Minibinder designs against a DUF2000 family protein from Providencia huaxiensis

A lysine at the end of a target helix marks this site, reaching across to hydrogen-bond with the binder's backbone. The target is a DUF2000 family protein from Providencia huaxiensis, possibly a single domain of it. The 73-residue starting binder pairs its N-terminal strand with the target's strands and lays its helices over the neighboring surface. Every structure here is a computed model, and every binding outcome is a prediction drawn from those models rather than a measurement.

Target: MIFNPAEHRCAIVVNQDLSNGLVMNAASVIGVSLGNKVNNIVGEDLNSTDNINYPGVIYVPLPILKSPEQYIKEIEVAALKVNEIYVIPFRVC

Starting binder: PLVLLLTPPKGKVKPSKETKKKGRKILKKVVETDNPTEEDQEEFKEVLAAAVAAAEESEDGNLDTFAEFFGDD

Predicted starting complex, target first:
Amino acid sequence: MIFNPAEHRCAIVVNQDLSNGLVMNAASVIGVSLGNKVNNIVGEDLNSTDNINYPGVIYVPLPILKSPEQYIKEIEVAALKVNEIYVIPFRVC
Amino acid sequence: PLVLLLTPPKGKVKPSKETKKKGRKILKKVVETDNPTEEDQEEFKEVLAAAVAAAEESEDGNLDTFAEFFGDD
């Protein structure tokens, strides 16, 4: 899909029972997949006056929310029934 | 874990206790309905957008906000 910041917002939802270390790892690997799978979500590179190129990053907020596992499953089911919500489930070992 | 990509509703609402109460109700309704109406779909999107907006503004880094919109707590 093609991300449009005028039309889309995004968030990562994780199981509230994960430790902070596991949350950070899950968010990191999901972010890599998101940048690879979703077109136009990574911003332009920056070039400094000293010719140092800084790679672009996601240009919208990417909040990380905790939820009981039960509600994550329910939101996945519900979101699949609603046209303008895109749900991308991740399996994180 | 999952990622939500959503179209925010126009003329945006701030998170509130009223939005949280609606969240529990509409989530159950959409989960239980095979073919939710356009009105129910819009209400669900409104609640999700409010949860995401609250997470974006949270001083605690947005980690606990989602449960408040859909949980019994």
């Amino acid at each position: 899909m093609i991300f449009n910041p005028a039309e889309h917002r995004c968030a990562i939802v994780v199981n509230q029972d994960l430790s902070n270390g596991l949350v950070m790892n899950a968010a990191s690997v999901i972010g890599v997949s998101l940048g690879n799978k979703v077109n136009n979500i990574v911003g332009e590179d920056l070039n400094s006056t000293d010719n140092i190129n800084y790679p672009g990053v996601i240009y919208v907020p990417l909040p990380i929310l905790k939820s009981p596992e039960q509600y994550i499953k329910e939101i996945e089911v519900a979101a699949l029934k609603v046209n303008e919500i895109y749900v991308i489930p991740f399996r994180v070992c | 874990p999952l990622v939500l990509l959503l179209t925010p509703p126009k003329g945006k609402v701030k998170p509130s206790k009223e939005t949280k109460k609606k969240g529990r109700k509409i989530l159950k309704k959409v989960v239980e309905t095979d073919n939710p109406t356009e009105e129910d779909q819009e209400e669900f999107k409104e609640v999700l957008a409010a949860a995401v907006a609250a997470a974006e503004e949270s001083e605690d880094g947005n980690l606990d906000t989602f449960a408040e919109f859909f949980g019994d707590d």

Each design makes one edit to the reference, the best binder up to that point, which is initially the starting sequence.

Design 1. Carrying leucine in place of Pro8, the binder is predicted to bind better than the reference. Pro8, in the binder's strand, rests against target His8 and Arg9. Leucine still packs on Arg9 and adds a backbone hydrogen bond to it, while binder Leu2 now pairs with target Asn15. Proline has no backbone NH to donate, so removing it probably lets the strand pair further along, in a shifted register. The edit is kept.

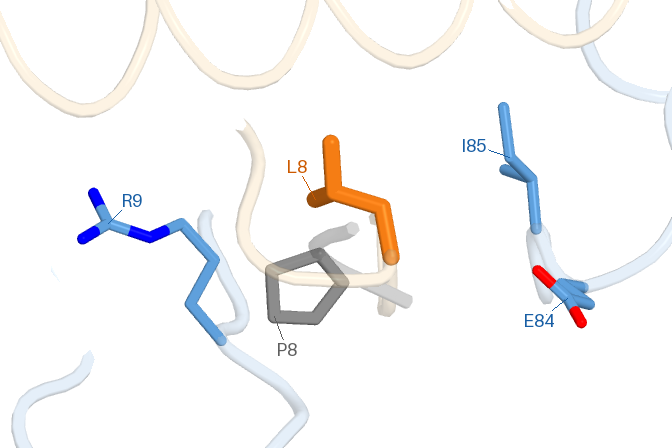
Leucine (orange) in place of Pro8 (gray, old binder overlaid on the new pose), with target Arg9, Glu84 and Ile85 in blue. In every panel, a dashed line is a polar contact in that particular model; a bond that most other predictions lack is treated as absent in the text.

Design 2. Asparagine in place of Pro1 is computed to be favorable for binding. The N-terminal proline packs on target Glu76 and Arg91. Asparagine instead hydrogen-bonds to target Asn15, lies against Leu18 and Val92, and pairs with the Val92 backbone. Binder Leu2 gives up backbone bonds to target Asn15 and Phe90 but settles against Ile72, Lys73 and Glu76. A polar amide seems to suit this end of the strand, and the edit is carried forward.

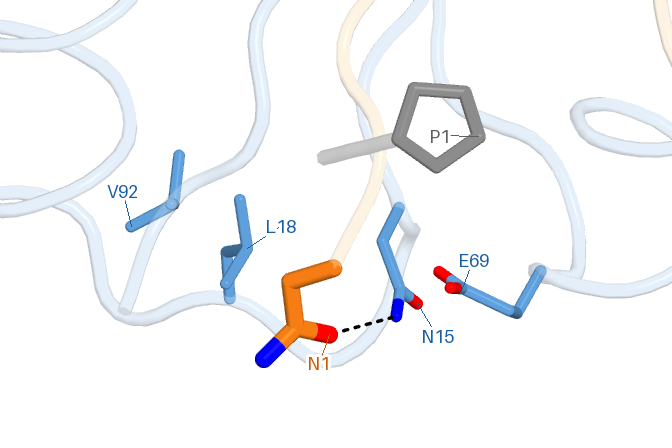
Asparagine in place of Pro1, old binder overlaid, with target Asn15, Leu18, Glu69 and Val92.

Design 3. With valine in place of Asn1, the binder appears in the model to underperform the reference by a wide margin. The hydrogen bond to target Asn15 disappears. Valine packs on target Val14, Ile30 and Phe90, and its backbone pairs with Phe90 rather than Val92. The hydrophobic side chain may draw the strand back toward its starting register. Asn1 stays.

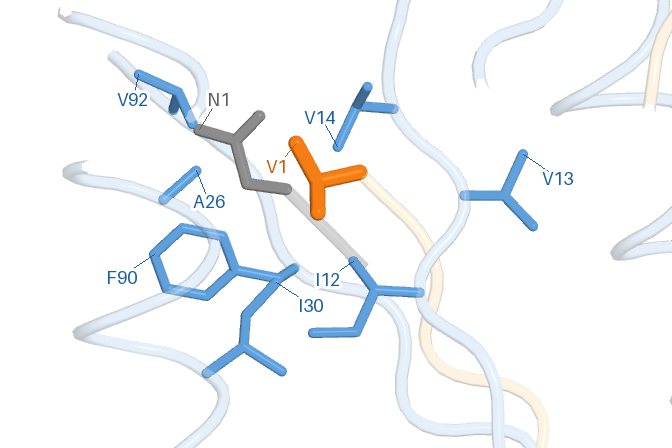
Valine in place of Asn1, old binder overlaid, with target Ile12, Val13, Val14, Ala26, Ile30, Phe90 and Val92.

Design 4. What is modeled here is glycine in place of Ala49, and it appears to impair binding. Both residues, in the binder's second helix, only graze target Arg9, so the direct contacts do not explain the result. Glycine's poor helix propensity is a plausible cause. Alanine is retained.

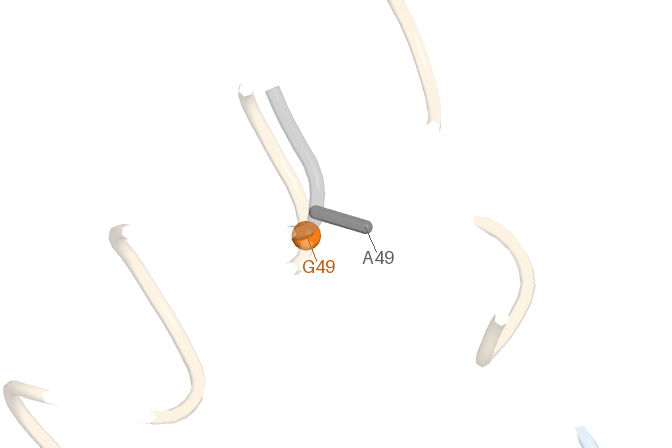
Glycine in place of Ala49, with no target residue near enough to draw.

Design 5. Carrying tryptophan in place of Leu6, the binder is expected to bind far worse than the reference. Leu6, midway along the binder's strand, pairs with the backbone of target Ala11 and packs on Val87. Tryptophan pairs with Arg9 and packs on Cys10, while binder Asn1 switches its backbone bond from target Val92 to Phe90. The indole is probably too large for the leucine's space and pushes the strand out of register. The edit is dropped.

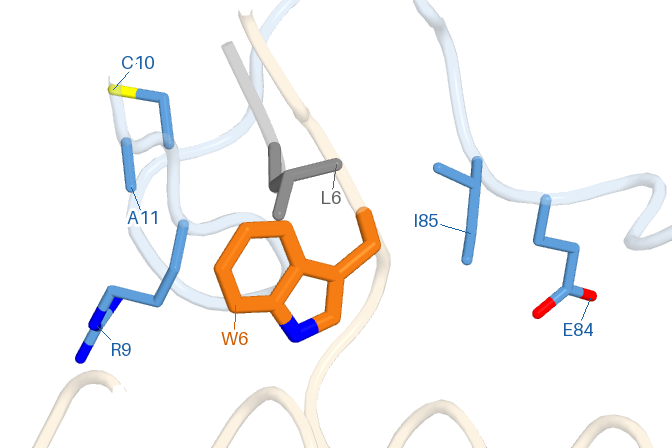
Tryptophan in place of Leu6, old binder overlaid, with target Arg9, Cys10, Ala11, Glu84 and Ile85.

Design 6. Isoleucine in place of Leu63 is predicted to be unfavorable. In the loop before the binder's third helix, leucine only brushes target Lys66, whereas isoleucine makes a backbone hydrogen bond with it. Elsewhere, binder Phe70 leaves target Tyr71 and binder Val31 leaves target Val77. Branching next to the backbone may reshape the loop, though the contacts give no clear cause. Leucine remains.

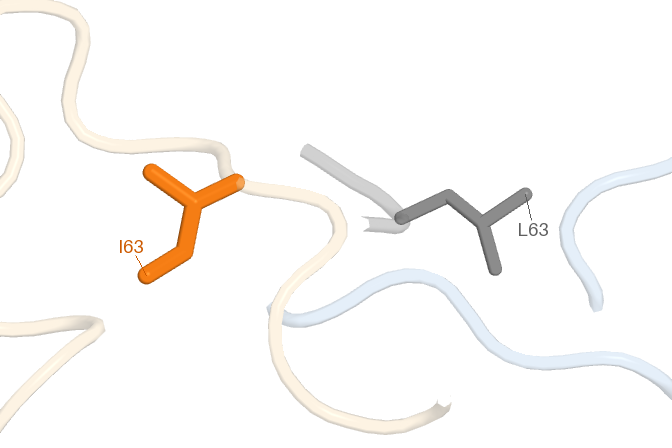
Isoleucine in place of Leu63, old binder overlaid, with no target residue close enough to show.

Design 7. With leucine in place of Phe66, the modeled binder appears to underperform the reference. From the binder's third helix, both side chains pack on target Val13, Leu65, Ser67 and Ile75. The smaller leucine probably fills this mostly hydrophobic patch less completely than the ring does, and binder Phe70 also loses contact with target Tyr71. Phe66 stays.

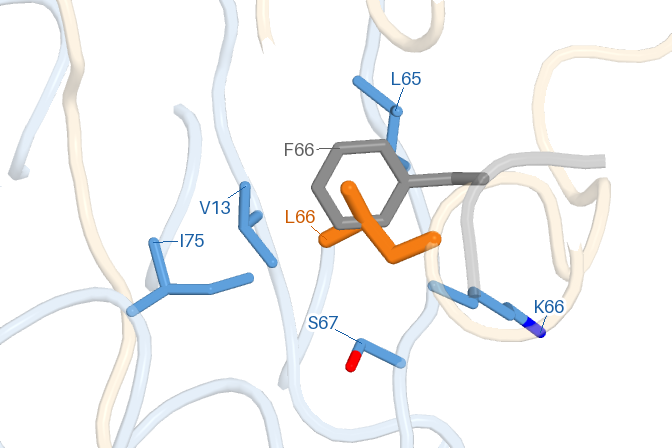
Leucine in place of Phe66, with target Val13, Leu65, Lys66, Ser67 and Ile75.

Design 8. The model next has asparagine in place of Leu48, and this appears to impair binding severely. Leu48, in the binder's second helix, only lightly touches target Ile75 and Ile85, and asparagine keeps no stable contact. So small a loss hardly accounts for the outcome. More likely the leucine supports a hydrophobic core shared by binder and target, where an amide would lack partners. The edit is not kept.

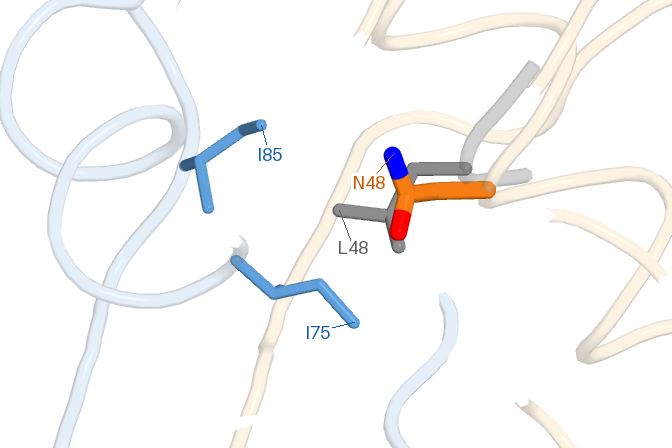
Asparagine in place of Leu48, with target Ile75 and Ile85.

Design 9. Carrying valine in place of Ala67, the binder is predicted to bind worse than the reference. Ala67, in the binder's third helix, packs on target Tyr71. Valine merely skims Lys66, Ser67, Pro68 and Tyr71, and binder Phe70 comes off the tyrosine as well. A branched side chain may keep this helix from seating closely. Alanine is retained.

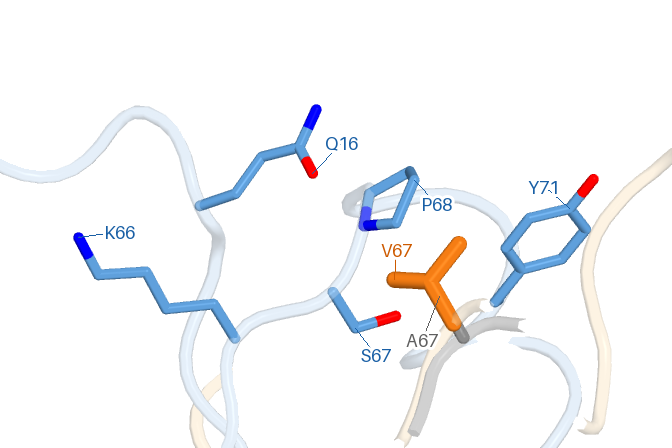
Valine in place of Ala67, with target Gln16, Lys66, Ser67, Pro68 and Tyr71.

Design 10. Lysine in place of Gly61 is computed to be unfavorable. This binder loop glycine has no lasting contact with the target, and lysine gains only a glancing one with target Ile64. The contacts say little, but the loop may need a backbone shape that glycine adopts most easily. Gly61 stays.

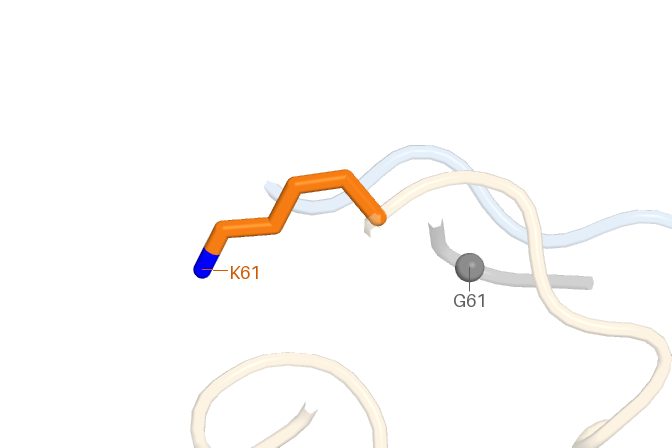
Lysine in place of Gly61, old binder overlaid, with no target residue within drawing range.

Design 11. With tyrosine in place of Val3, the binder is predicted to underperform the reference. Val3, in the binder's strand, packs on target Val14 and Ala26 and pairs with the Phe90 backbone. Tyrosine keeps all this and also reaches Leu18, Ile30, Val92 and the Phe90 side of the pocket. However, binder Asn1, Leu2 and Leu5 lose their packing on target Val92, Glu76 and Ile12, respectively. The ring seems to win its contacts by displacing its neighbors, and valine remains.

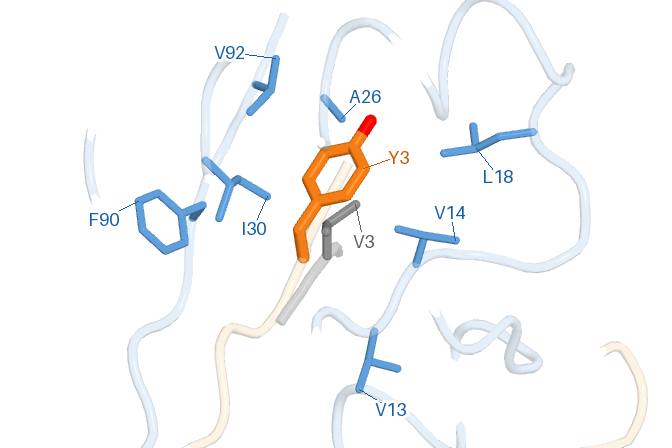
Tyrosine in place of Val3, with target Val13, Val14, Leu18, Ala26, Ile30, Phe90 and Val92.

Design 12. What is modeled in this case is tryptophan in place of Lys10, and it appears to weaken binding. Just past the binder's strand, lysine hydrogen-bonds to the backbone of target Pro5, pairs with Glu7, and lies along Glu7, His8 and Arg9. Tryptophan loses those bonds and makes only faint contact with Ala6 and Arg9. This polar target loop apparently suits a flexible hydrogen-bond donor better than a rigid ring. Lysine is retained.

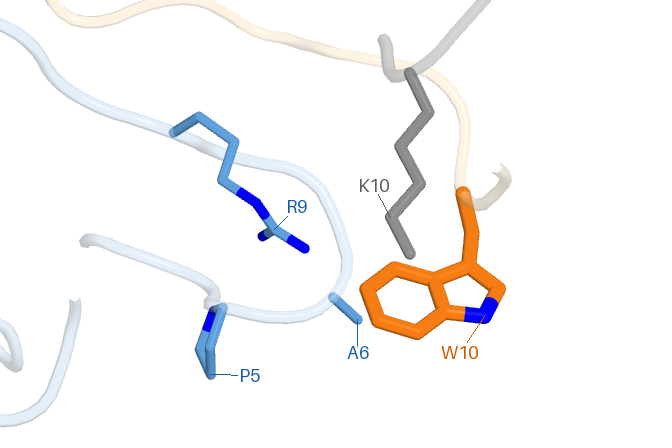
Tryptophan in place of Lys10, old binder overlaid, with target Pro5, Ala6 and Arg9.

Design 13. Carrying lysine in place of Val31, the binder is expected to bind worse than the reference. From the binder's first helix, both residues pack on target Glu74 and Val77 and hydrogen-bond through their backbone to Lys81. Lysine adds a salt bridge to Glu74, but binder Arg24 loses its own. The new charge therefore seems only to replace an existing partner, while giving up valine's compact hydrophobic surface. Val31 stays.

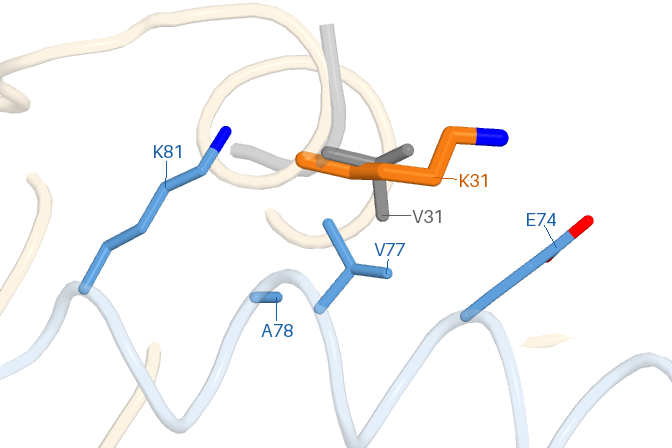
Lysine in place of Val31, with target Glu74, Val77, Ala78 and Lys81.

Design 14. Phenylalanine in place of Val52 is predicted to be unfavorable. Val52, in the binder's second helix, packs on target Arg9 and Ala11. The ring extends this to Cys10 and Leu65, but binder Leu8 no longer packs on target Arg9. The extra bulk may crowd the end of the binder's strand. The edit is dropped.

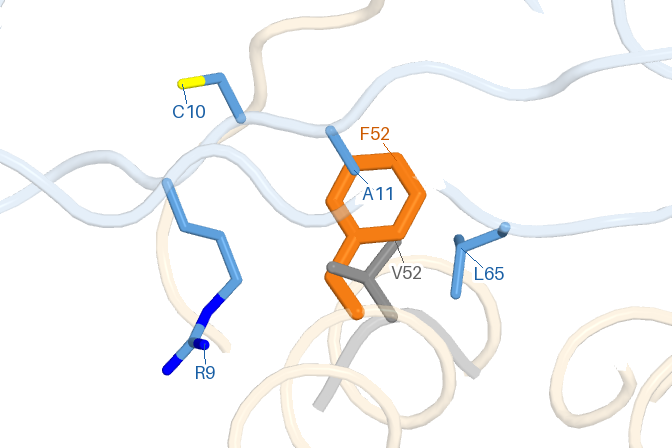
Phenylalanine in place of Val52, with target Arg9, Cys10, Ala11 and Leu65.

Design 15. With leucine in place of Gly71, the binder appears in the model to underperform the reference. The glycine, just beyond the binder's third helix, is scarcely in contact with target Tyr71. Leucine packs on that tyrosine while binder Phe70 loses it. The exchange may be a poor one, or the helix end may need glycine's flexibility. Glycine remains.

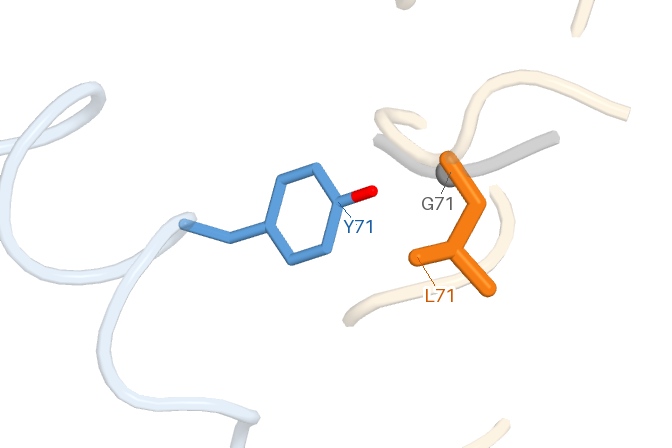
Leucine in place of Gly71, with target Tyr71.

Design 16. Methionine in place of Asn1 is modeled next, and it appears to impair binding. Methionine preserves the packing on target Leu18 and Val92 and the backbone bond to Val92, but loses the hydrogen bond to Asn15. Taken with the proline and valine results, this suggests that the polar amide itself matters at the binder's first position. Asn1 stays.

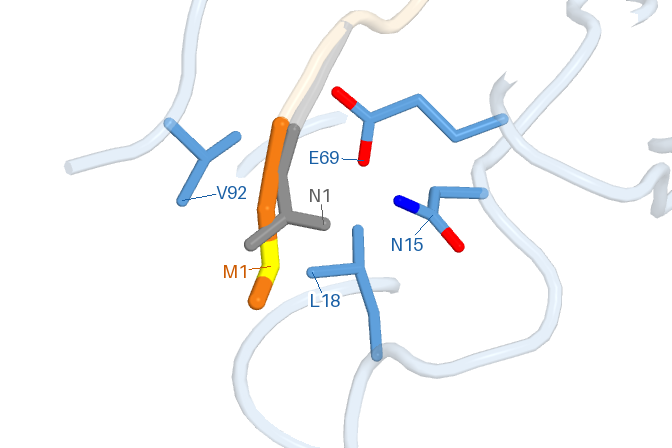
Methionine in place of Asn1, old binder not overlaid, with target Asn15, Leu18, Glu69 and Val92.

Design 17. Carrying asparagine in place of Leu2, the binder is predicted to bind better than the reference. Leu2 packs on target Ile72, Lys73, Glu76, Pro89 and Arg91. Asparagine restores backbone pairing with Asn15 and Phe90, hydrogen-bonds to the Val92 backbone, and lies against Glu69, Arg91 and Val92. Binder Asn1 leaves Val92 and hydrogen-bonds to target Glu76. The gain plausibly comes from having both the strand's backbone and its terminal amides bonded. The edit is carried forward.

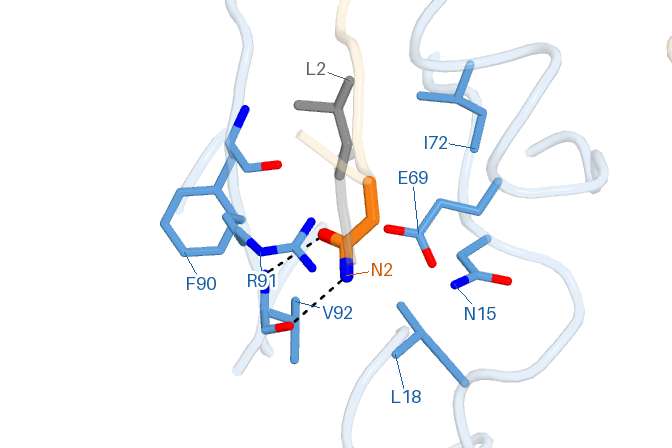
Asparagine in place of Leu2, with target Asn15, Leu18, Glu69, Ile72, Phe90, Arg91 and Val92.

Design 18. Arginine in place of Lys45 is computed to be unfavorable. From the binder's second helix, both pack on target Val82 and Ile85. Lysine forms a salt bridge with Glu84, whereas arginine hydrogen-bonds to the Asn83 backbone instead. Losing the bridge is the likely cost, even though the charge is conserved. Lysine is retained.

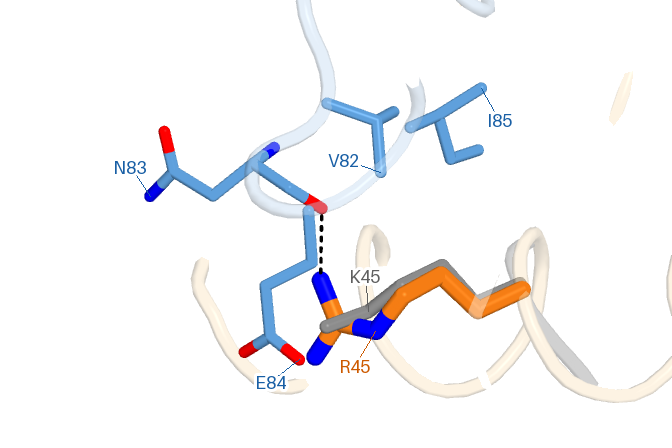
Arginine in place of Lys45, with target Val82, Asn83, Glu84 and Ile85.

The best binder overall is design 17, which combines Asn1, Asn2 and Leu8. It is predicted to bind far better than the starting sequence, and its interface is modeled with confidence.

Final binder: NNVLLLTLPKGKVKPSKETKKKGRKILKKVVETDNPTEEDQEEFKEVLAAAVAAAEESEDGNLDTFAEFFGDD

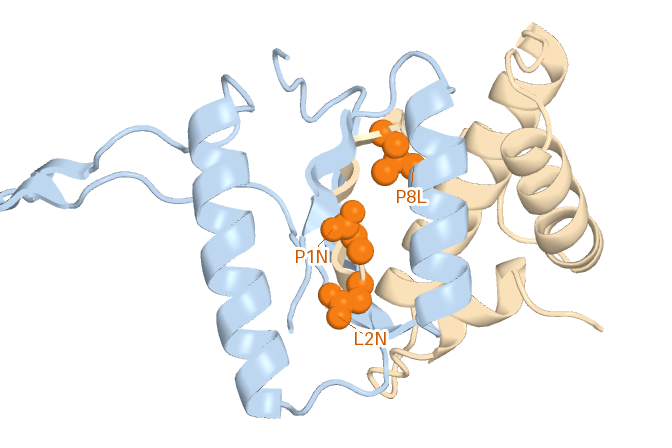
The whole final complex, with the target pale blue, the binder pale orange, and side chains that differ from the start as orange spheres.

The predictions favor, above all, a well-paired binder strand, running from target Asn15 and Phe90 at one end to Arg9 at the other. They prefer asparagine at binder positions 1 and 2, beside target Glu76 and Val92, and a residue with a free backbone NH, here leucine, at position 8. Val3 and Leu6 supply moderately sized hydrophobic side chains, and Lys10 bonds to the target's N-terminal loop. Leu4 and Leu5 also pair and pack there, though neither is varied.

On the binder's helices, the models favor an aromatic Phe66 against target Val13, Leu65 and Ile75, a hydrophobic Leu48, compact valines at 31 and 52, and a small Ala67 beside target Tyr71. Binder Lys45 pairs with target Glu84, while Arg24 and Lys28 already serve target Glu74. Binder Phe44, also unvaried, covers target Ala78, Ala79, Val82 and Ile85, and the backbone at the end of the first helix holds target Lys81.

The predictions disfavor nonpolar residues at binder position 1 and large aromatics at 3, 6, 10 and 52. They also argue against a polar residue at 48, glycine at 49, isoleucine at 63, and replacing the loop glycines at 61 and 71. Extra contacts from one side chain tend not to pay when its neighbors lose theirs.